A binder to this acyl dehydratase from Alphaproteobacteria must cover a chemically mixed patch of loop, strand and helix, where nonpolar side chains sit among exposed backbone groups and charged residues. Burying the nonpolar parts is favorable, but polar groups that lose their water need new partners.

Target: MITFDDFRPGHIFGTAPVTLDDALFGKWTALFPDDAACAPDMPEGMIAVLVMNAYMELIAPRPPGNVHAGQTFALERLPKLGETVNTTITCTGKELRKGRRWLTLETRSHDDADNFLFSGEMRLIWAA

Starting nanobody: QVQLQESGGGLVQPGGSLRLSCAASGYTSGIAYDNWVRQAPGEGREWVSGILLYNGRTYYADSVKGRFTIARDNVKNTLYLLMDSLKSDDTAVYYCARQVLPKGSKHPTDYWGQGTQVTVSS

Backbone model:
């Protein structure tokens, strides 16, 4: 169980890969059919899928009741469908403020050739 | 493999200053995070400060903010901790540590130095 005390600013949690295969793309377009027209480019909205996959894989196990309080993205380029995207998570901030356990996590996503694709900032309230 | 060696510890009076150094050897590929961790007698380890090598962002524990400064010389591959306004509570063995996430690896590896003693005594 990862608790608030286990987070250190600057700590690197690791890298999680996701391959943008037909099964994953199909799940997305079942919810957002108009994004089928984005092929062969990954739809921009799928950035959130890749970031959340890395979070759930690398920041585990999690206590129940965490709050995803904020999210921003910075996009340089979108990957192509069929590519693998490697997302690294780093803790960039932690603060006990007004009785709430605030965390900031940075995600950075690269292709297999180590070209930068996009980054994100997750702001969380940690339950334990 | 990465090897880390601290130096610069010693005996100092309260209000004094010290500069710790951590010389790194060995190859680092991928992303890296350099940090200082201290351990007082009979206590657990306490993280003090860190710096992400790729962007130079620095982080400080609340107990040392405004008094300590972390810095890195990339040419010499050397990490520094400038300690000002030292207090008796700062007495500890100070360890240099590097977290490396190599290209293609899922999980980081931690490397630790041997430690250097800092004693703040009147």
């Amino acid at each position: 169980m990862i608790t608030f005390d286990d987070f250190r600013p600057g700590h690197i949690f690791g890298t999680a890969p996701v391959t943008l295969d037909d099964a994953l793309f199909g799940k997305w377009t079942a919810l957002f059919p108009d994004d089928a027209a984005c092929a062969p480019d990954m739809p921009e909205g799928m950035i959130a899928v890749l970031v959340m996959n890395a979070y759930m894989e690398l920041i585990a196990p999690r206590p129940p009741g965490n709050v995803h309080a904020g999210q921003t993205f910075a996009l340089e380029r979108l990957p192509k469908l069929g590519e693998t995207v490697n997302t690294t998570i780093t803790c960039t901030g932690k603060e006990l403020r007004k009785g709430r356990r605030w965390l900031t996590l940075e995600t950075r996503s690269h292709d297999d050739a180590d070209n930068f694709l996009f980054s994100g900032e997750m702001r969380l309230i940690w339950a334990a | 493999q990465v090897q880390l060696q601290e130096s610069g510890g010693g005996l100092v009076q309260p209000g004094g200053s010290l500069r710790l150094s951590c010389a790194a050897s060995g190859y680092t590929s991928g992303i890296a995070y350099d940090n200082w961790v201290r351990q007082a007698p009979g206590e657990g380890r306490e993280w003090v400060s860190g710096i992400l090598l790729y962007n130079g962002r620095t982080y400080y524990a609340d107990s040392v903010k405004g008094r300590f400064t972390i810095a890195r010389d990339n040419v010499k591959n050397t990490l520094y901790l400038l300690m000002d306004s030292l207090k008796s509570d700062d007495t500890a063995v100070y360890y240099c540590a590097r977290q490396v996430l190599p290209k293609g690896s899922k999980h980081p590896t931690d490397y630790w130095g041997q430690g250097t003693q800092v004693t703040v005594s009147s």

Every structure and outcome here is a model's computed view of the interface, not a laboratory measurement. Numbering is sequential rather than by antibody convention.

Initially, binder I31, Y33, L52, Q99 and L101 surround target I12, while binder Y54 and K106 reach target E106 and E57, respectively. Each variant is built on and compared with the baseline, the best design so far. All substitutions are in the binder.

What does Y33→F do to affinity for the target?

Result: It sharply lowers predicted affinity. In CDR1, Y33 lies against target G10, H11 and I12 and hydrogen-bonds to the backbone of target P9. Phenylalanine keeps the ring, yet the variant cannot be placed reliably, which suggests that the hydroxyl is an important anchor.

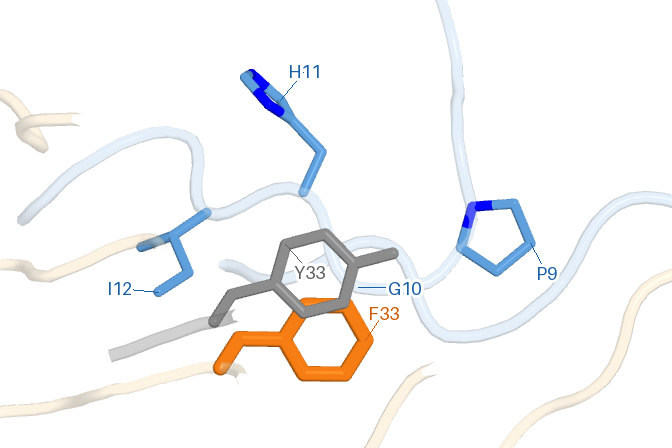
Binder Y33→F beside target P9, G10, H11 and I12, with the old side chain gray, the new one orange and target residues blue. Only one of the repeated predictions is pictured each time, with dashes for its possible hydrogen bonds; the text follows the consensus of the predictions, so the two can differ.

Is the effect of N35→G with Y59→R on affinity positive, negative or null?

Result: Strongly negative, as modelled. N35 in CDR1 has no stable target contact, whereas Y59 in CDR2 covers target P9, G10 and T92. No dependable binding geometry emerges. Trading that ring for a flexible cation may be responsible, but glycine could also loosen the nanobody's fold.

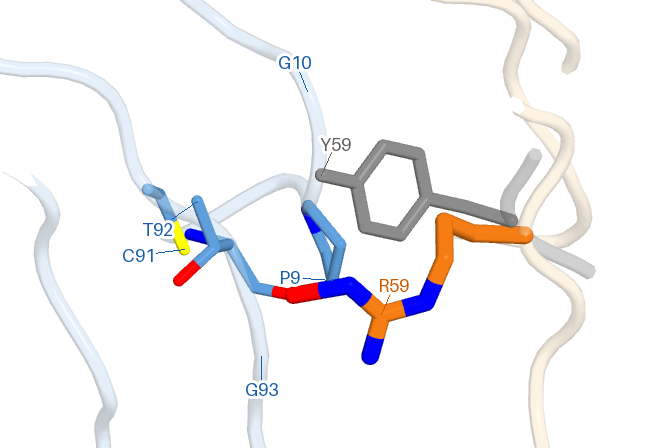
Binder Y59→R near target P9, G10 and T92.

Does the Y59→E variant hold the target more tightly?

Result: Seemingly not; its predicted grip loosens greatly, and its placement becomes uncertain. Glutamate probably cannot replace the broad ring over target P9, G10 and T92, and its charge would be costly to bury.

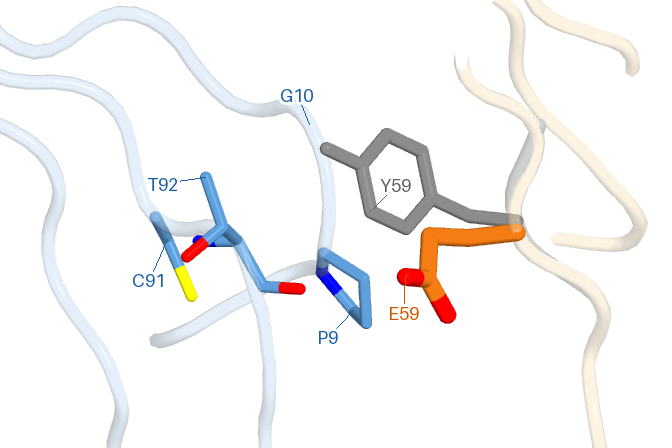
Binder Y59→E, laid onto the baseline pose, near target P9, G10 and T92.

What is the call on R57→F with K103→E: keep, cut or indifferent?

Result: Cut; computed binding is far worse. In the baseline, R57 in CDR2 grazes target T92, and K103 in CDR3 rests against target D114. The variant yields no trustworthy complex. Repulsion between the new glutamate and target D114 is plausible, though the two substitutions cannot be separated.

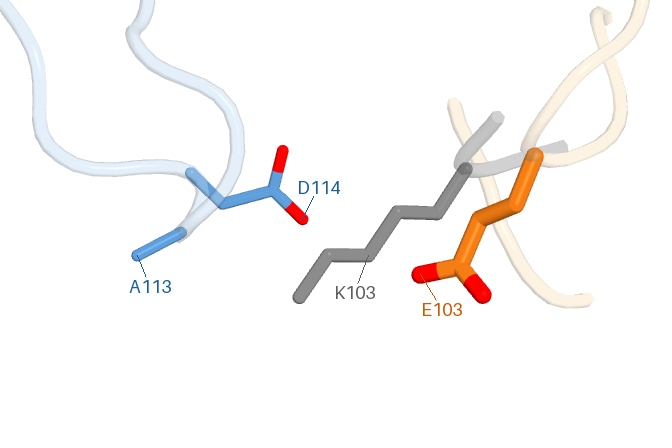
Binder K103→E beside target A113 and D114.

Would Q99→L with K106→Q be worth keeping?

Result: No, predicted binding declines steeply, leaving no clear bound arrangement. In CDR3, Q99 hydrogen-bonds to target H11 and the backbone of I12. Binder K106 pairs backbone to backbone with target T15 and forms a salt bridge with target E57. Leucine's side chain cannot hydrogen-bond and glutamine has no charge, so either loss could matter.

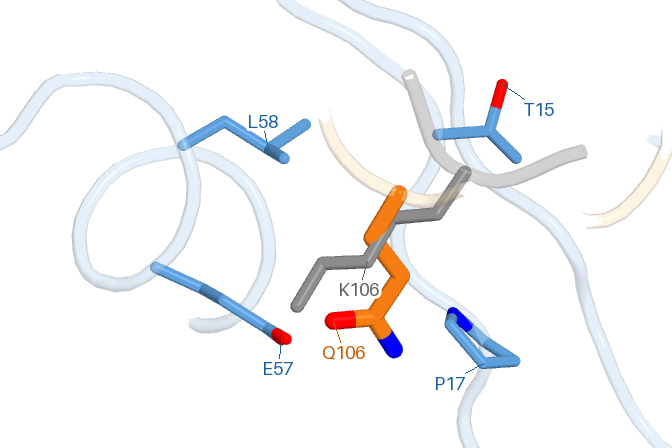
Binder K106→Q near target T15, P17, E57 and L58.

How does A32→L change affinity?

Result: It raises predicted affinity and enters the baseline. This CDR1 residue only brushes target I12 before and after, so the contacts do not explain the gain.

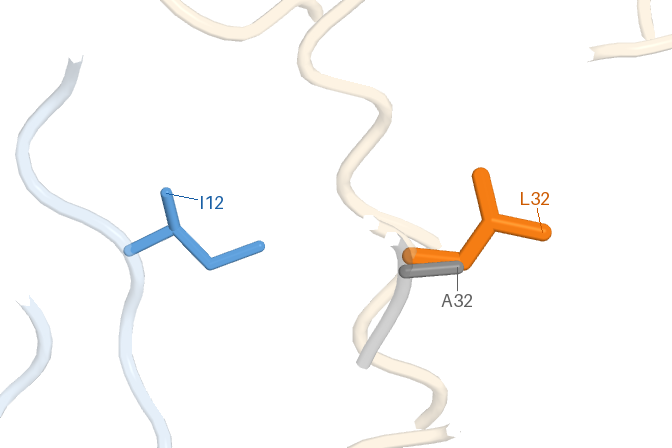
Binder A32→L beside target I12.

Is H107→Y positive, negative or null for affinity?

Result: Positive in the prediction, so it is carried forward. H107 in CDR3 skims target F13, whereas tyrosine settles against target L58. The larger ring probably reaches nonpolar surface on the helix that histidine leaves uncovered.

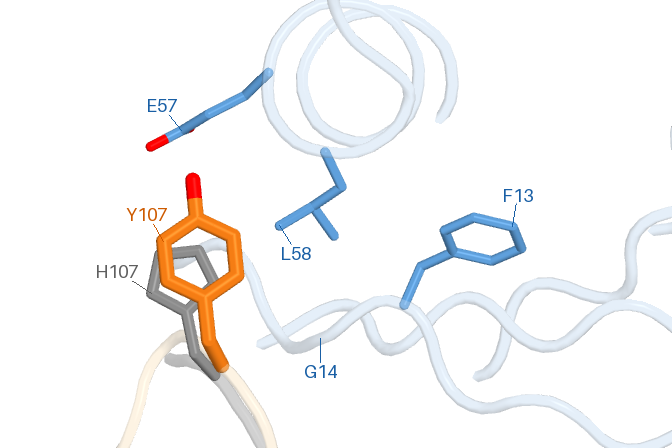
Binder H107→Y near target F13, G14, E57 and L58.

Does R57→H tighten the nanobody's hold?

Result: Apparently not; the modelled grip stays similar, and R57 remains. In the current baseline, this arginine forms a salt bridge with target E106, while histidine makes no consistent contact. The bridge seems to add little, perhaps because water competes well for both charges.

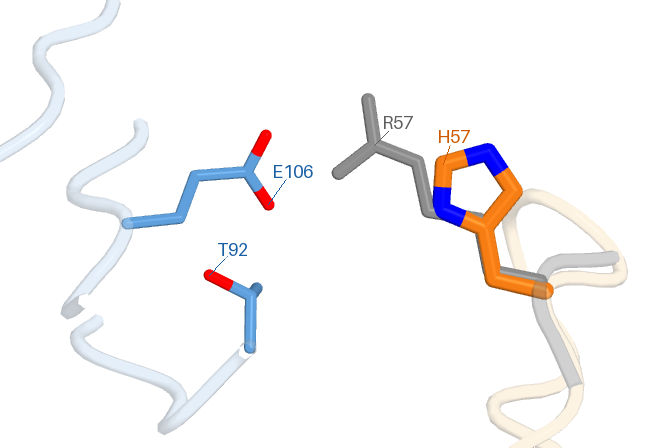
Binder R57→H near target T92 and E106.

Keep, cut or indifferent: where does P108→W fall?

Result: Cut; expected binding worsens greatly. P108 in CDR3 sits against target I12, and with tryptophan the model finds no convincing fit. The bulky indole may crowd the interface, or the loop may need proline's rigidity.

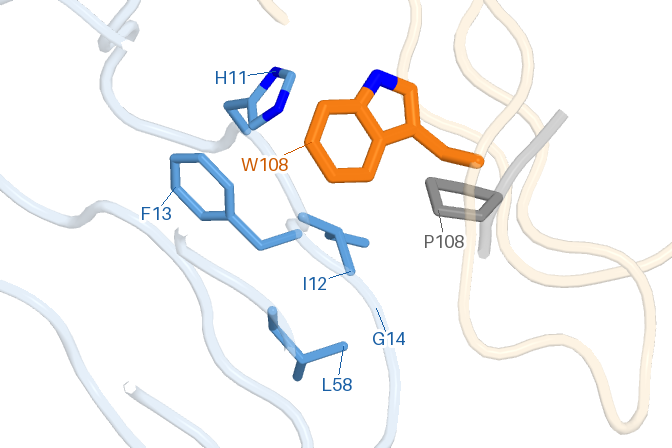
Binder P108→W near target H11, I12, F13 and L58.

Would adopting Y33→S with K106→R help binding?

Result: No, computed binding falls markedly. Serine loses the hydrogen bond to target P9 and nearly all the ring's packing. Binder I31 also loses target I12 and T88, and framework W47 loses target P9, although binder L32 and L101 gain contacts. R106 preserves the backbone bond to target T15 and the salt bridge to E57, while its packing shifts from target E57 and L58 to P17. This makes Y33→S the likelier cause.

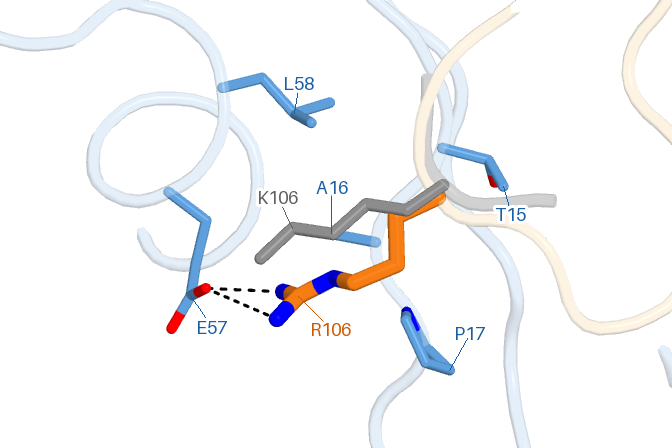
Binder K106→R near target T15, P17, E57 and L58.

What do I31→L and S105→R together do to affinity?

Result: They raise predicted affinity, and both join the baseline. In CDR1, leucine keeps isoleucine's contact with target I12 but drops the one with T88. In CDR3, arginine, like serine, scarcely meets target T15. These contacts offer no clear explanation, and neither substitution can be credited alone.

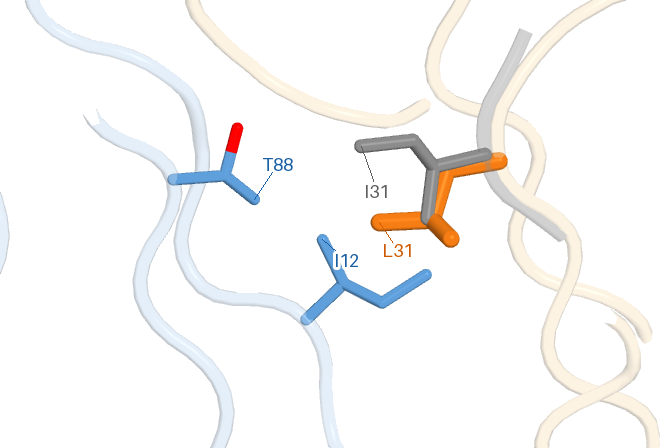
Binder I31→L beside target I12 and T88.

Is the effect of Y33→S alone positive, negative or null?

Result: Strongly negative for predicted affinity. The bond to target P9 disappears again, and serine retains only a glancing contact with target I12. Binder L31 and W47 lose contacts, and Q99 loses its hydrogen bond to target H11. New packing by binder L32, L52 and P108 apparently cannot compensate. Together with Y33→F, this suggests that tyrosine's ring holds its hydroxyl within reach of the target backbone and helps seat neighboring residues.

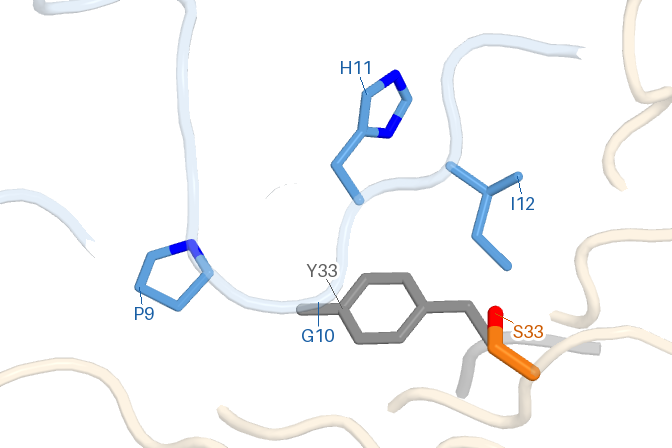
Binder Y33→S beside target P9, G10, H11 and I12.

Does the L101→Y variant grip more firmly?

Result: Seemingly not; its computed grip loosens. Tyrosine keeps this CDR3 position's contacts with target I12 and G14 and adds hydrogen bonds to the backbone and side chain of target T15. Binder D110 also gains a salt bridge with target R8. However, binder Y33 and L52 lose their packing against target I12, and binder Y54 loses its bond to target E106. The larger ring may shift the nanobody enough to cost more than the new bonds repay.

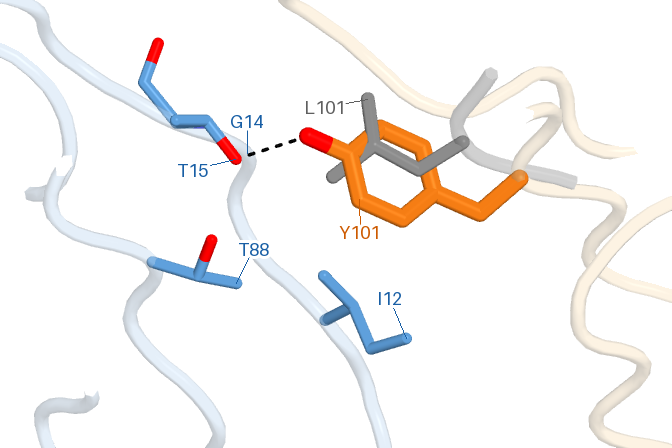
Binder L101→Y near target I12, G14, T15 and T88.

What is the verdict on Q99→Y with L101→Y: keep, cut or indifferent?

Result: Cut; modelled binding is far worse, with no reliable placement. Both original residues touch target I12, so two larger rings may crowd it. The decline exceeds that of L101→Y alone, suggesting an added cost from losing Q99's hydrogen bonds to target H11 and I12.

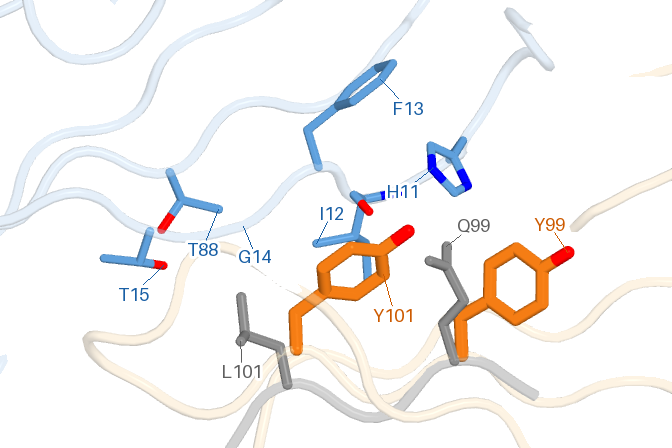
Binder Q99→Y and L101→Y, laid onto the baseline pose, near target H11, I12, G14 and T15.

If L32→I were adopted, would it be worth keeping?

Result: Not especially; predicted binding barely changes, so L32 stays. Both isomers make only marginal contact with target I12, and where the side chain branches seems unimportant here.

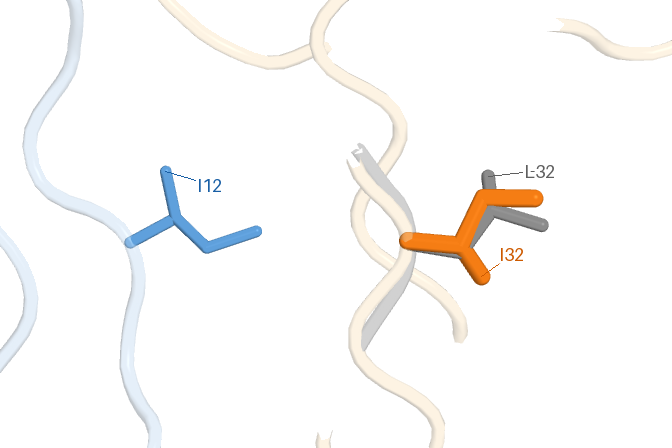
Binder L32→I beside target I12.

The best design overall carries I31→L, A32→L, S105→R and H107→Y, and it ranks far above the start in predicted binding.

Its sequence: QVQLQESGGGLVQPGGSLRLSCAASGYTSGLLYDNWVRQAPGEGREWVSGILLYNGRTYYADSVKGRFTIARDNVKNTLYLLMDSLKSDDTAVYYCARQVLPKGRKYPTDYWGQGTQVTVSS

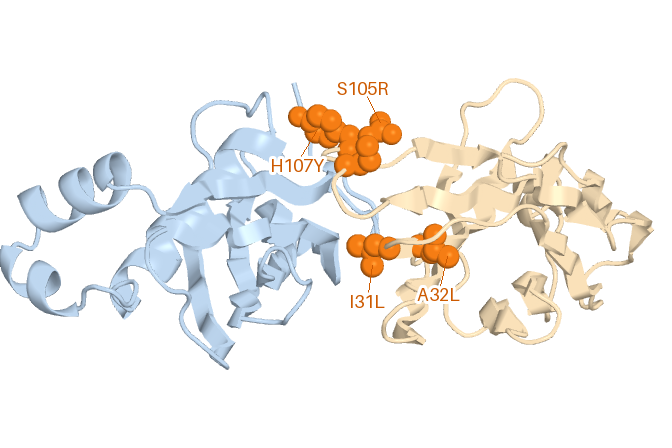
The whole final complex, with the target pale blue, the binder pale orange and side chains that differ from the start as orange spheres.

The predictions favor a binder that encloses the target loop from P9 to I12 while satisfying its polar groups. That calls for tyrosine at binder position 33 to bond to the backbone, tyrosine at 59 to cover target P9 and G10, and probably glutamine at 99, which is varied only in pairs. Around target I12, the favored binder side chains are nonpolar and moderate in size: L31, L52, L101 and the rigid P108.

Farther out, the best model sets binder Y107 against target L58 and puts lysines at 103 and 106 beside target D114 and E57. Binder W47 and Y54 add contacts whose importance is untested. Leucine or isoleucine suits position 32, and either arginine or histidine serves at 57.

The predictions disfavor removing the hydroxyl at 33, putting a charge at 59, adding bulky rings at 101 or 108, and possibly placing an acid near target D114. They favor preserving the fit around target I12 over gaining extra hydrogen bonds at its expense.